# Variants of a minibinder against a manganese transport regulator

The target is the manganese transport regulator from Peptoniphilus.

Target sequence: MSPSKEDYIKNIFKDIEERGYSLNKDLSFYLKVSKPSVTEMIKKLSEEGLVYVENQKIYLTRDGEKIAKKLISIHRLWEQFLEKVLDFDEDEIHDQADLLEHATGDKLMESLNKHLDYPKICPHGQKVYINLED

Starting binder sequence: SRLERFARQYVAEFRRMNGRRIARILRSGRNVDEQLRELFESYVSDHRQDLVRAWVRFMGIEFDDFDYDELNRAIEIALEIVIREPQ

The two are predicted to dock like this:
Amino acid sequence: MSPSKEDYIKNIFKDIEERGYSLNKDLSFYLKVSKPSVTEMIKKLSEEGLVYVENQKIYLTRDGEKIAKKLISIHRLWEQFLEKVLDFDEDEIHDQADLLEHATGDKLMESLNKHLDYPKICPHGQKVYINLED
Amino acid sequence: SRLERFARQYVAEFRRMNGRRIARILRSGRNVDEQLRELFESYVSDHRQDLVRAWVRFMGIEFDDFDYDELNRAIEIALEIVIREPQ
């Protein structure tokens, strides 16, 4: 099974936070796919208006960034809920949050966020982006 | 070696993050090597980007200036340590 569009967008976002851009070779490593496979997906994401390439550097568009921030925020909200509300096994929190992230629609995300009182930072000191913007 | 030093630091982090799962595997006494391999490989797969950051920091290099072949060899050493030294 190949990595999803969401997997690419999240990894690109994290690279952008670290150094301002992402690279084909790095995404190939992160996602364990060939460089041609990365090129093919980046073209598809570009056609959808989510990424763009300039001088071999990969960037997110405004729409791509919104998707990345939302996915990461949903993940971190679930981690907080699993840890603080359900006292879930620490070793399993990340894996469970990964599964739930893909199944979480806007209504569920809103309810979860409200239940947790709109946290800006997760218990591990990481940003919950949907609560940091006006 | 430098690779082994990184590998041992990475294994220490792996054990810290997966302590309960490792303990369960060891207590089970069944297919321990295979279960540890699967756990380690899943952990690496889920944290590849963090692995790269840890490597860059350990090597004291620029983010763009490293050899993935060398990192992959360090991961292989780390897996060997996990299997041979289960605690």
């Amino acid at each position: 099974m190949s990595p999803s569009k969401e997997d690419y967008i999240k990894n690109i976002f994290k690279d952008i936070e670290e150094r301002g851009y992402s690279l084909n070779k790095d995404l190939s490593f992160y996602l364990k796919v060939s460089k041609p496979s990365v090129t093919e997906m980046i073209k598809k994401l570009s056609e959808e208006g989510l990424v763009y390439v300039e001088n071999q550097k990969i960037y997110l568009t405004r729409d791509g960034e919104k998707i990345a921030k939302k996915l990461i925020s949903i993940h971190r909200l679930w981690e907080q809920f699993l840890e603080k509300v359900l006292d879930f096994d620490e070793d399993e929190i990340h894996d469970q949050a990964d599964l739930l992230e893909h199944a979480t629609g806007d209504k569920l995300m809103e309810s979860l966020n409200k239940h947790l009182d709109y946290p800006k930072i997760c218990p591990h000191g990481q940003k919950v982006y949907i609560n940091l913007e006006d | 070696s430098r690779l082994e030093r990184f590998a041992r630091q990475y294994v220490a982090e792996f054990r810290r993050m997966n302590g309960r799962r490792i303990a369960r595997i060891l207590r089970s006494g069944r297919n321990v090597d295979e279960q540890l391999r699967e756990l380690f490989e899943s952990y690496v797969s889920d944290h590849r980007q963090d692995l790269v950051r840890a490597w860059v920091r350990f090597m004291g290099i620029e983010f763009d200036d490293f050899d993935y072949d060398e990192l992959n060899r360090a991961i292989e050493i780390a897996l060997e340590i996990v299997i041979r030294e289960p605690q």

All structures and binding outcomes described here are computed predictions, and none has been measured.

(1) If the binder swap Arg24Val is made, binding to the target is likely to be far poorer. Arg24, in helix 1, forms a salt bridge with the target's Glu92, and the mutant has no reliable bound pose. A short, neutral valine cannot pair with this acidic patch, although the lost bridge may not be the whole explanation. The starting design remains the parent sequence.

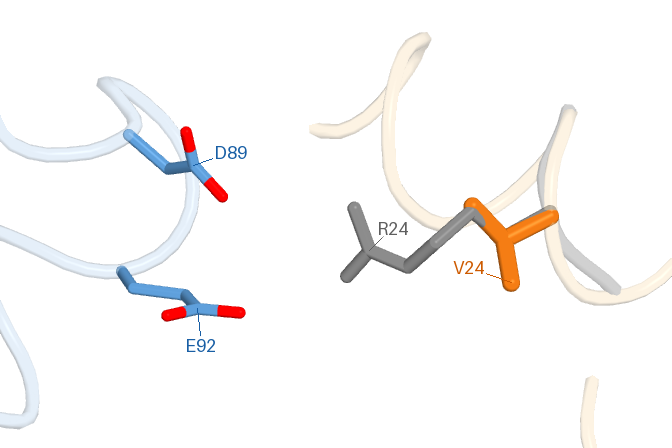
Arg24Val laid onto the parent's pose, with the old side chain gray, the new one orange and target residues Asp89 and Glu92 blue. Throughout, dashed lines are the polar contacts of just the one model drawn; the text counts only contacts that most of the models share.

(2) With Arg53Pro in place, the binder is predicted to bind more loosely. Arg53, in helix 2, lies against the target's Glu18 and forms a salt bridge with it, whereas the mutant's placement is uncertain. Proline removes the charge and, lacking a backbone amide hydrogen, probably disturbs the helix too. Arg53 stays.

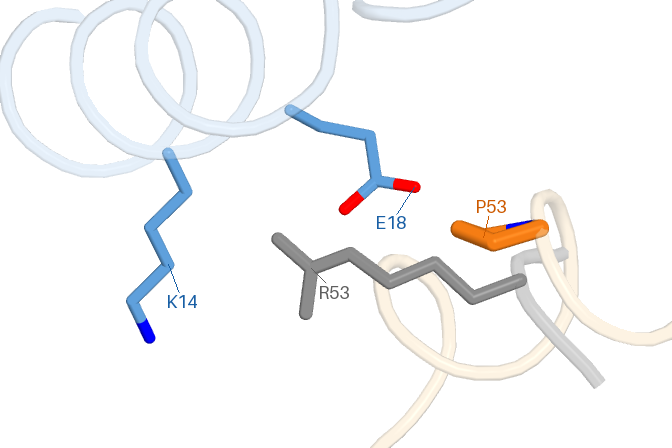
Arg53Pro, with target residues Lys14 and Glu18.

(3) The Phe66Val mutant is expected to gain affinity for the target. Phe66, in the loop between helices 2 and 3, has no consistent target contact, and valine only grazes the target's Lys25. The binder's nearby Asp64, however, gains a backbone hydrogen bond to that lysine, suggesting that the smaller side chain lets the loop settle more favorably. This mutant becomes the parent sequence.

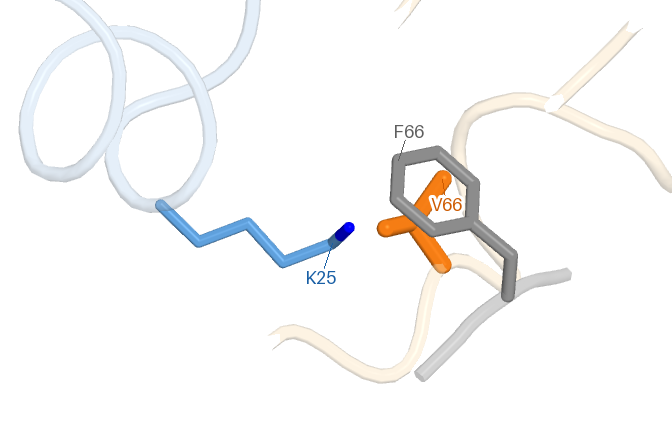
Phe66Val, with target residue Lys25.

(4) If Asn18Gln is introduced, binding is likely to be comparable to that of the parent sequence. At this helix 1 position, both amides merely brush the target's Asp91, so the extra methylene appears to add little. The swap is not kept.

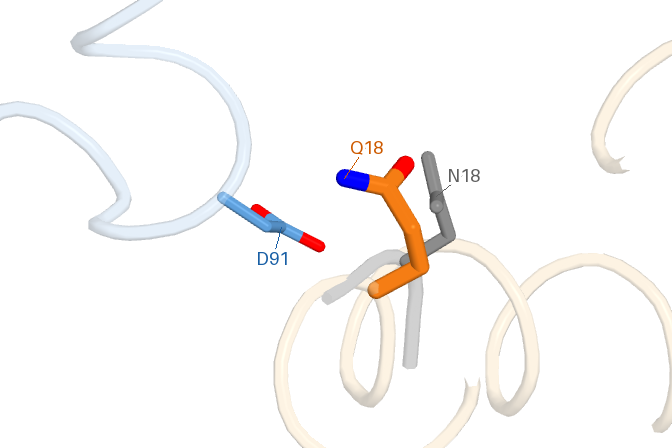
Asn18Gln, with target residue Asp91.

(5) Once Phe63Ala is made, the binder is predicted to hold the target far more loosely. The loop residue Phe63 rests against the target's Glu18 and Arg19, and its backbone hydrogen-bonds to the target's Lys25. The mutant yields no dependable model of the complex. Alanine is probably too small to cover the nonpolar stems of the target's charged side chains, and the parent sequence stands.

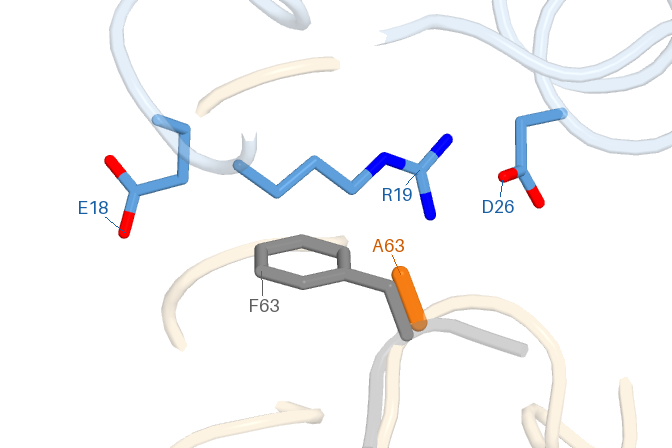
Phe63Ala laid onto the parent's pose, with target residues Glu18, Arg19 and Asp26.

(6) The Asp46Ser mutant is predicted to gain affinity. Neither residue at this helix 2 position touches the target consistently, so direct contacts do not explain the result. In the starting model, though, Asp46 sits near the target's Asp95, and a neutral serine may relieve some repulsion between the two acids. The swap is carried forward.

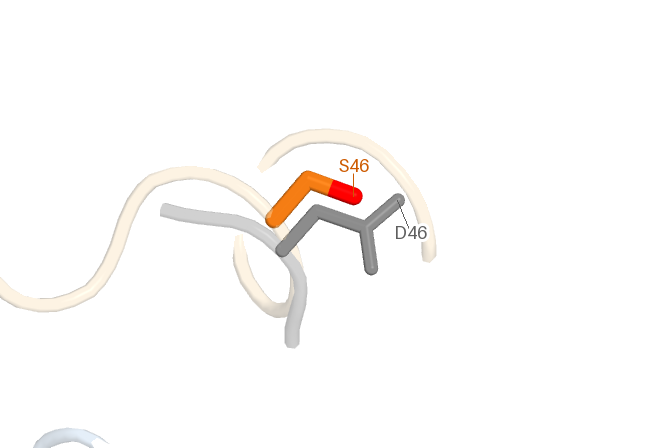
Asp46Ser, with no target residue close enough to be drawn.

(7) If Tyr68Phe is made, binding is likely to be much poorer. Tyr68, in helix 3, lies against the target's Asp26 and Phe29 and hydrogen-bonds to the aspartate. Phenylalanine keeps the ring and lacks only the hydroxyl, yet the mutant cannot be placed reliably on the target. This points to the hydrogen bond as an important anchor, and Tyr68 is retained.

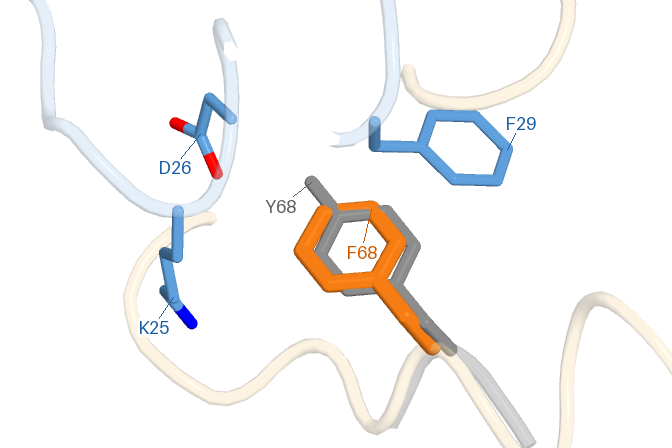
Tyr68Phe, with target residues Lys25, Asp26 and Phe29.

(8) Once it carries Arg48Leu, the binder is expected to bind more loosely. Arg48, in helix 2, contacts the target's Phe29 and Tyr30 and hydrogen-bonds to the Phe29 backbone, despite the like charge of the target's nearby Lys32. Leucine keeps both ring contacts but cannot make that bond. The binder's Ser45 gains a hydrogen bond to Lys32, but its His47, Leu51 and Asp64 lose interactions with the target's His94, Phe29 and Arg19, respectively. These losses seem to outweigh any relief of repulsion, and the swap is dropped.

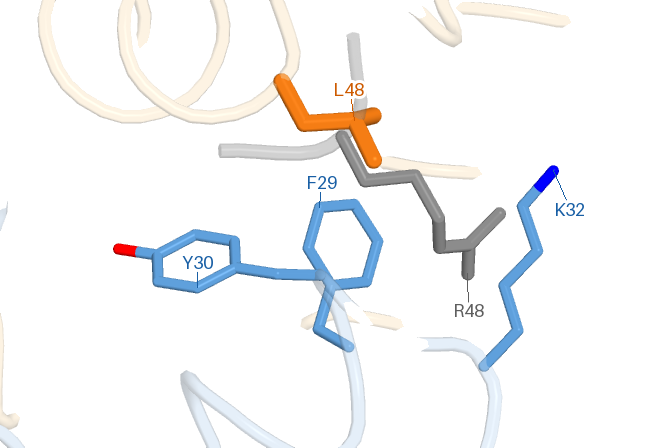
Arg48Leu, with target residues Phe29, Tyr30 and Lys32.

(9) The Val52Ile mutant is predicted to suffer a large loss of affinity. Val52, in helix 2, nestles against the target's Phe29 and Tyr30, and no convincing complex emerges with isoleucine. Both side chains are hydrophobic and branched, so the likely cause is a space too tight for one more carbon. Val52 stays.

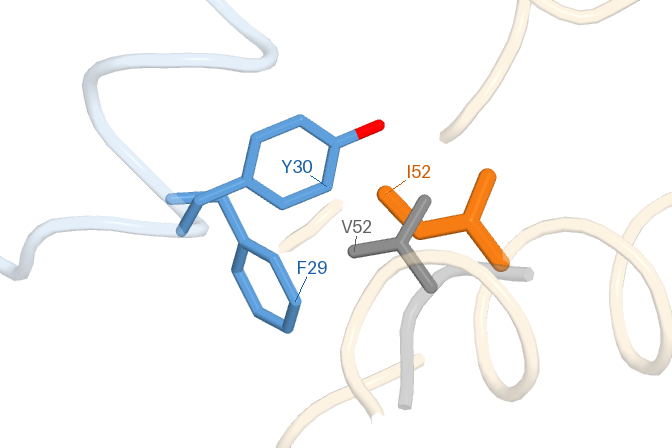
Val52Ile, with target residues Phe29 and Tyr30.

(10) If Phe63Leu is made, binding is likely to be better. Leucine preserves this loop position's packing against the target's Arg19 but gives up the contact with its Glu18. Meanwhile, the binder's Arg53 gains a hydrogen bond to the target's Lys14 backbone and a salt bridge with the target's Asp15. Leucine may supply the nonpolar bulk that alanine lacks while leaving Arg53 more room than phenylalanine does. This mutant becomes the parent sequence.

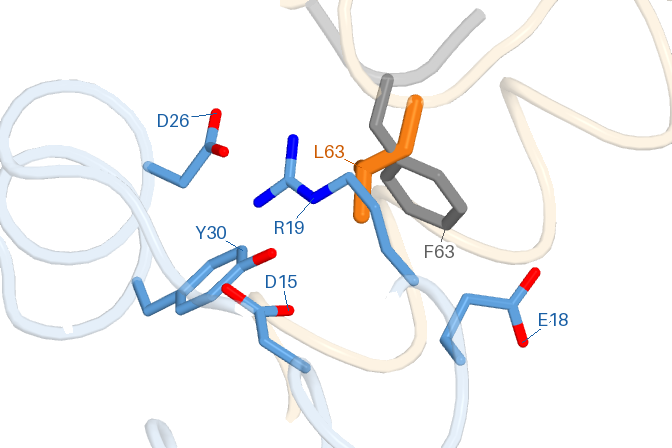
Phe63Leu, with target residues Asp15, Glu18, Arg19, Asp26 and Tyr30.

(11) With Asn18Gln applied to the updated parent sequence, the binder is predicted to bind about as before. Asparagine only skims the target's Asp91, while glutamine reaches from helix 1 to hydrogen-bond with that residue's backbone. The binder's Arg24 loses a salt bridge with the target's Asp89, which may offset the gain. Asn18 is retained.

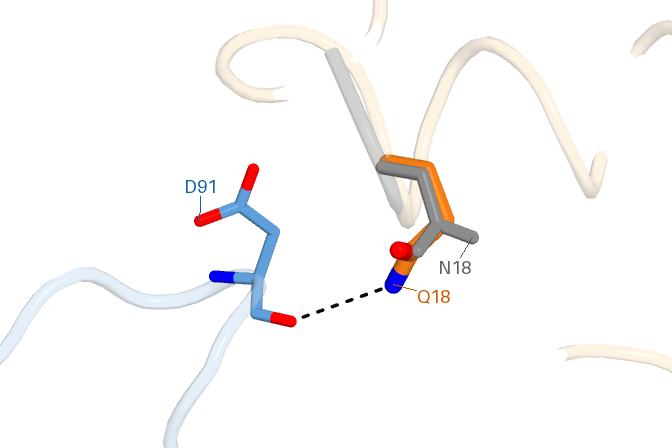
Asn18Gln, with target residue Asp91.

(12) The Leu63Asp mutant is expected to lose affinity. Aspartate still touches the target's Arg19, and the adjacent binder residue Asp64 gains contact with the target's Leu23, but the binder's Arg53 loses its salt bridge with the target's Glu18. An acid at this loop position offers less nonpolar surface and may compete with Glu18 for Arg53. The parent sequence is unchanged.

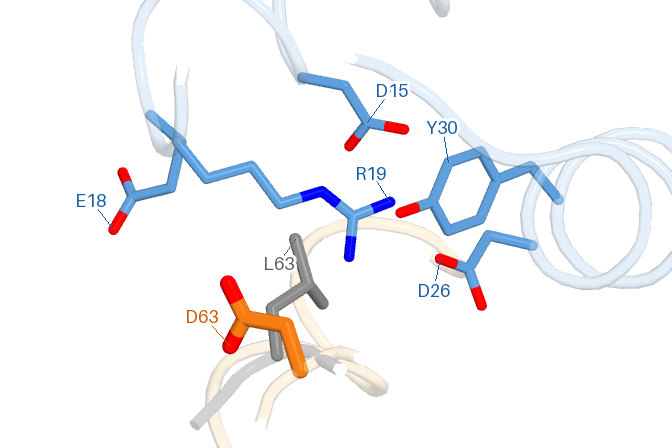
Leu63Asp, with target residues Asp15, Glu18, Arg19, Asp26 and Tyr30.

(13) If Asn18Tyr is made, binding is likely to be comparable. Tyrosine turns a glancing contact with the target's Asp91 into fuller packing. Further along helix 1, however, the binder's Arg20 loses its packing and backbone hydrogen bond with Asp91, and the binder's Arg21 no longer rests on the target's Glu92. The ring appears to trade one set of contacts for another, and the swap is not kept.

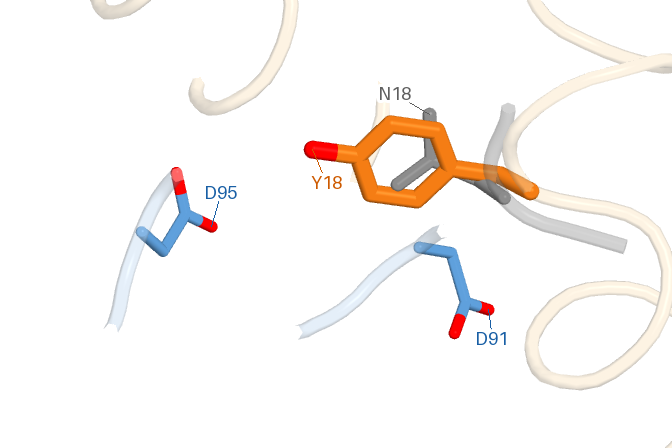
Asn18Tyr, with target residues Asp91 and Asp95.

(14) Once Asp64Glu is introduced, the binder is predicted to bind far more loosely. The loop residue Asp64 forms a salt bridge with the target's Arg19, a hydrogen bond to its Tyr21 and a backbone hydrogen bond to its Lys25. Glutamate keeps the hydrogen bonds but loses the bridge, and the binder's Arg20 also stops packing against the target's Asp91. Since the charge is unchanged, the longer side chain probably misplaces the carboxylate. Asp64 stays.

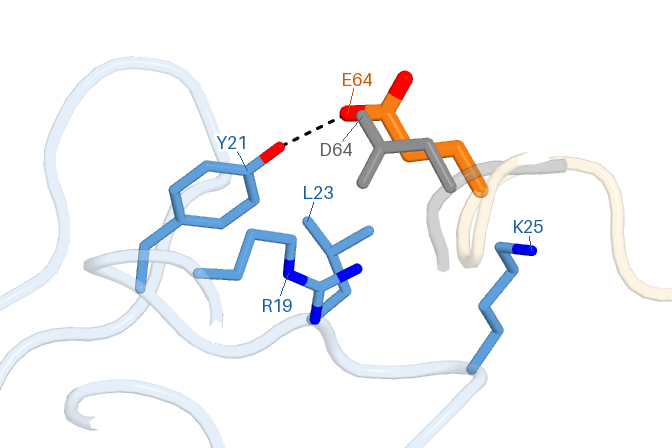
Asp64Glu, with target residues Arg19, Tyr21, Leu23 and Lys25.

(15) The Ser45Asp mutant is predicted to gain affinity. Ser45, in helix 2, has no regular partner, whereas aspartate lies against the target's Lys32 and forms a salt bridge with it. The new charge may also ease the repulsion between that lysine and the binder's Arg48. The binder's Arg24 loses its bridges with the target's Asp89 and Glu92, so these seem dispensable in this setting. The swap is carried forward.

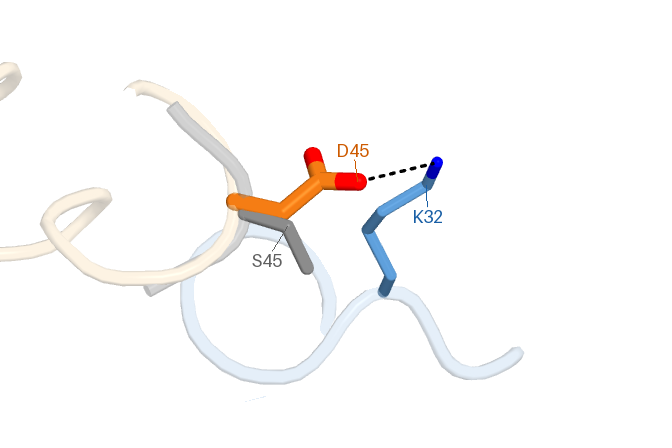
Ser45Asp, with target residue Lys32.

(16) If Tyr68Lys is made, binding is likely to be far poorer. Tyr68 links helix 3 to the target's Asp26 and Phe29, and the mutant finds no well-defined position on the target. Lysine could in principle pair with the aspartate, but it has no ring to set against Phe29. Together with Tyr68Phe, this suggests that both ring and hydroxyl are needed. Tyr68 is retained.

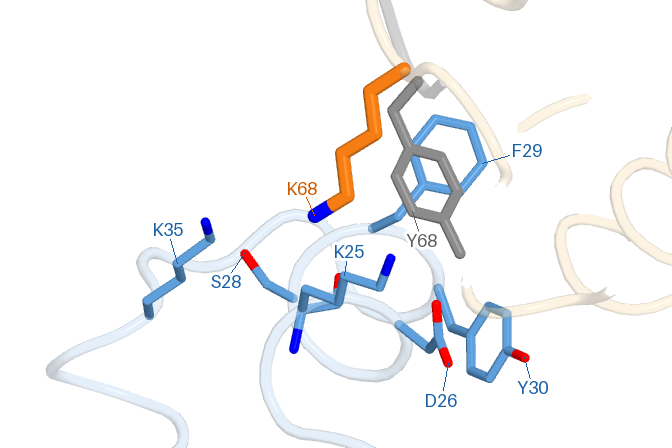
Tyr68Lys laid onto the parent's pose, with target residues Lys25, Asp26, Ser28, Phe29, Tyr30 and Lys35.

The best design overall is Ser45Asp/Asp46Ser/Phe63Leu/Phe66Val. It is predicted to bind far better than the starting design, and its interface is modelled with confidence.

Final binder sequence: SRLERFARQYVAEFRRMNGRRIARILRSGRNVDEQLRELFESYVDSHRQDLVRAWVRFMGIELDDVDYDELNRAIEIALEIVIREPQ

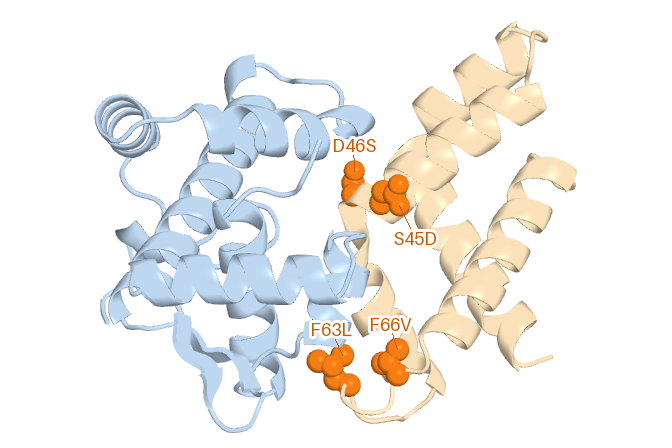
The final complex, with the target pale blue, the binder pale orange and the side chains that differ from the start as orange spheres.

The predictions favor a binder that covers the target's Phe29 and Tyr30 and surrounds them with well-placed polar contacts. Binder residues Arg48, Gln49, Leu51, Val52, Tyr68 and Leu71 form this cover. Among those varied, position 48 prefers an arginine that can reach the target's backbone, 52 a compact valine, and 68 a tyrosine that hydrogen-bonds to the target's Asp26.

Around this core, the models favor binder Arg53 facing the target's Asp15 and Glu18, and aspartates at binder positions 45 and 64 paired with the target's Lys32 and Arg19. The binder's loop does best with leucine at 63 and valine at 66, and position 46 with a neutral serine. In helix 1, the binder's Arg20 and Arg21 engage the target's acidic stretch from Asp89 to Asp95, and arginine is preferred to valine at 24, although its bridges do not persist. Binder position 18 tolerates glutamine or tyrosine without benefit.

The predictions argue against proline at binder position 53, acids at 46 or 63, and alanine at 63. They also disfavor seemingly conservative swaps at 52, 64 and 68, where one added carbon or a missing hydroxyl sharply lowers the expected affinity.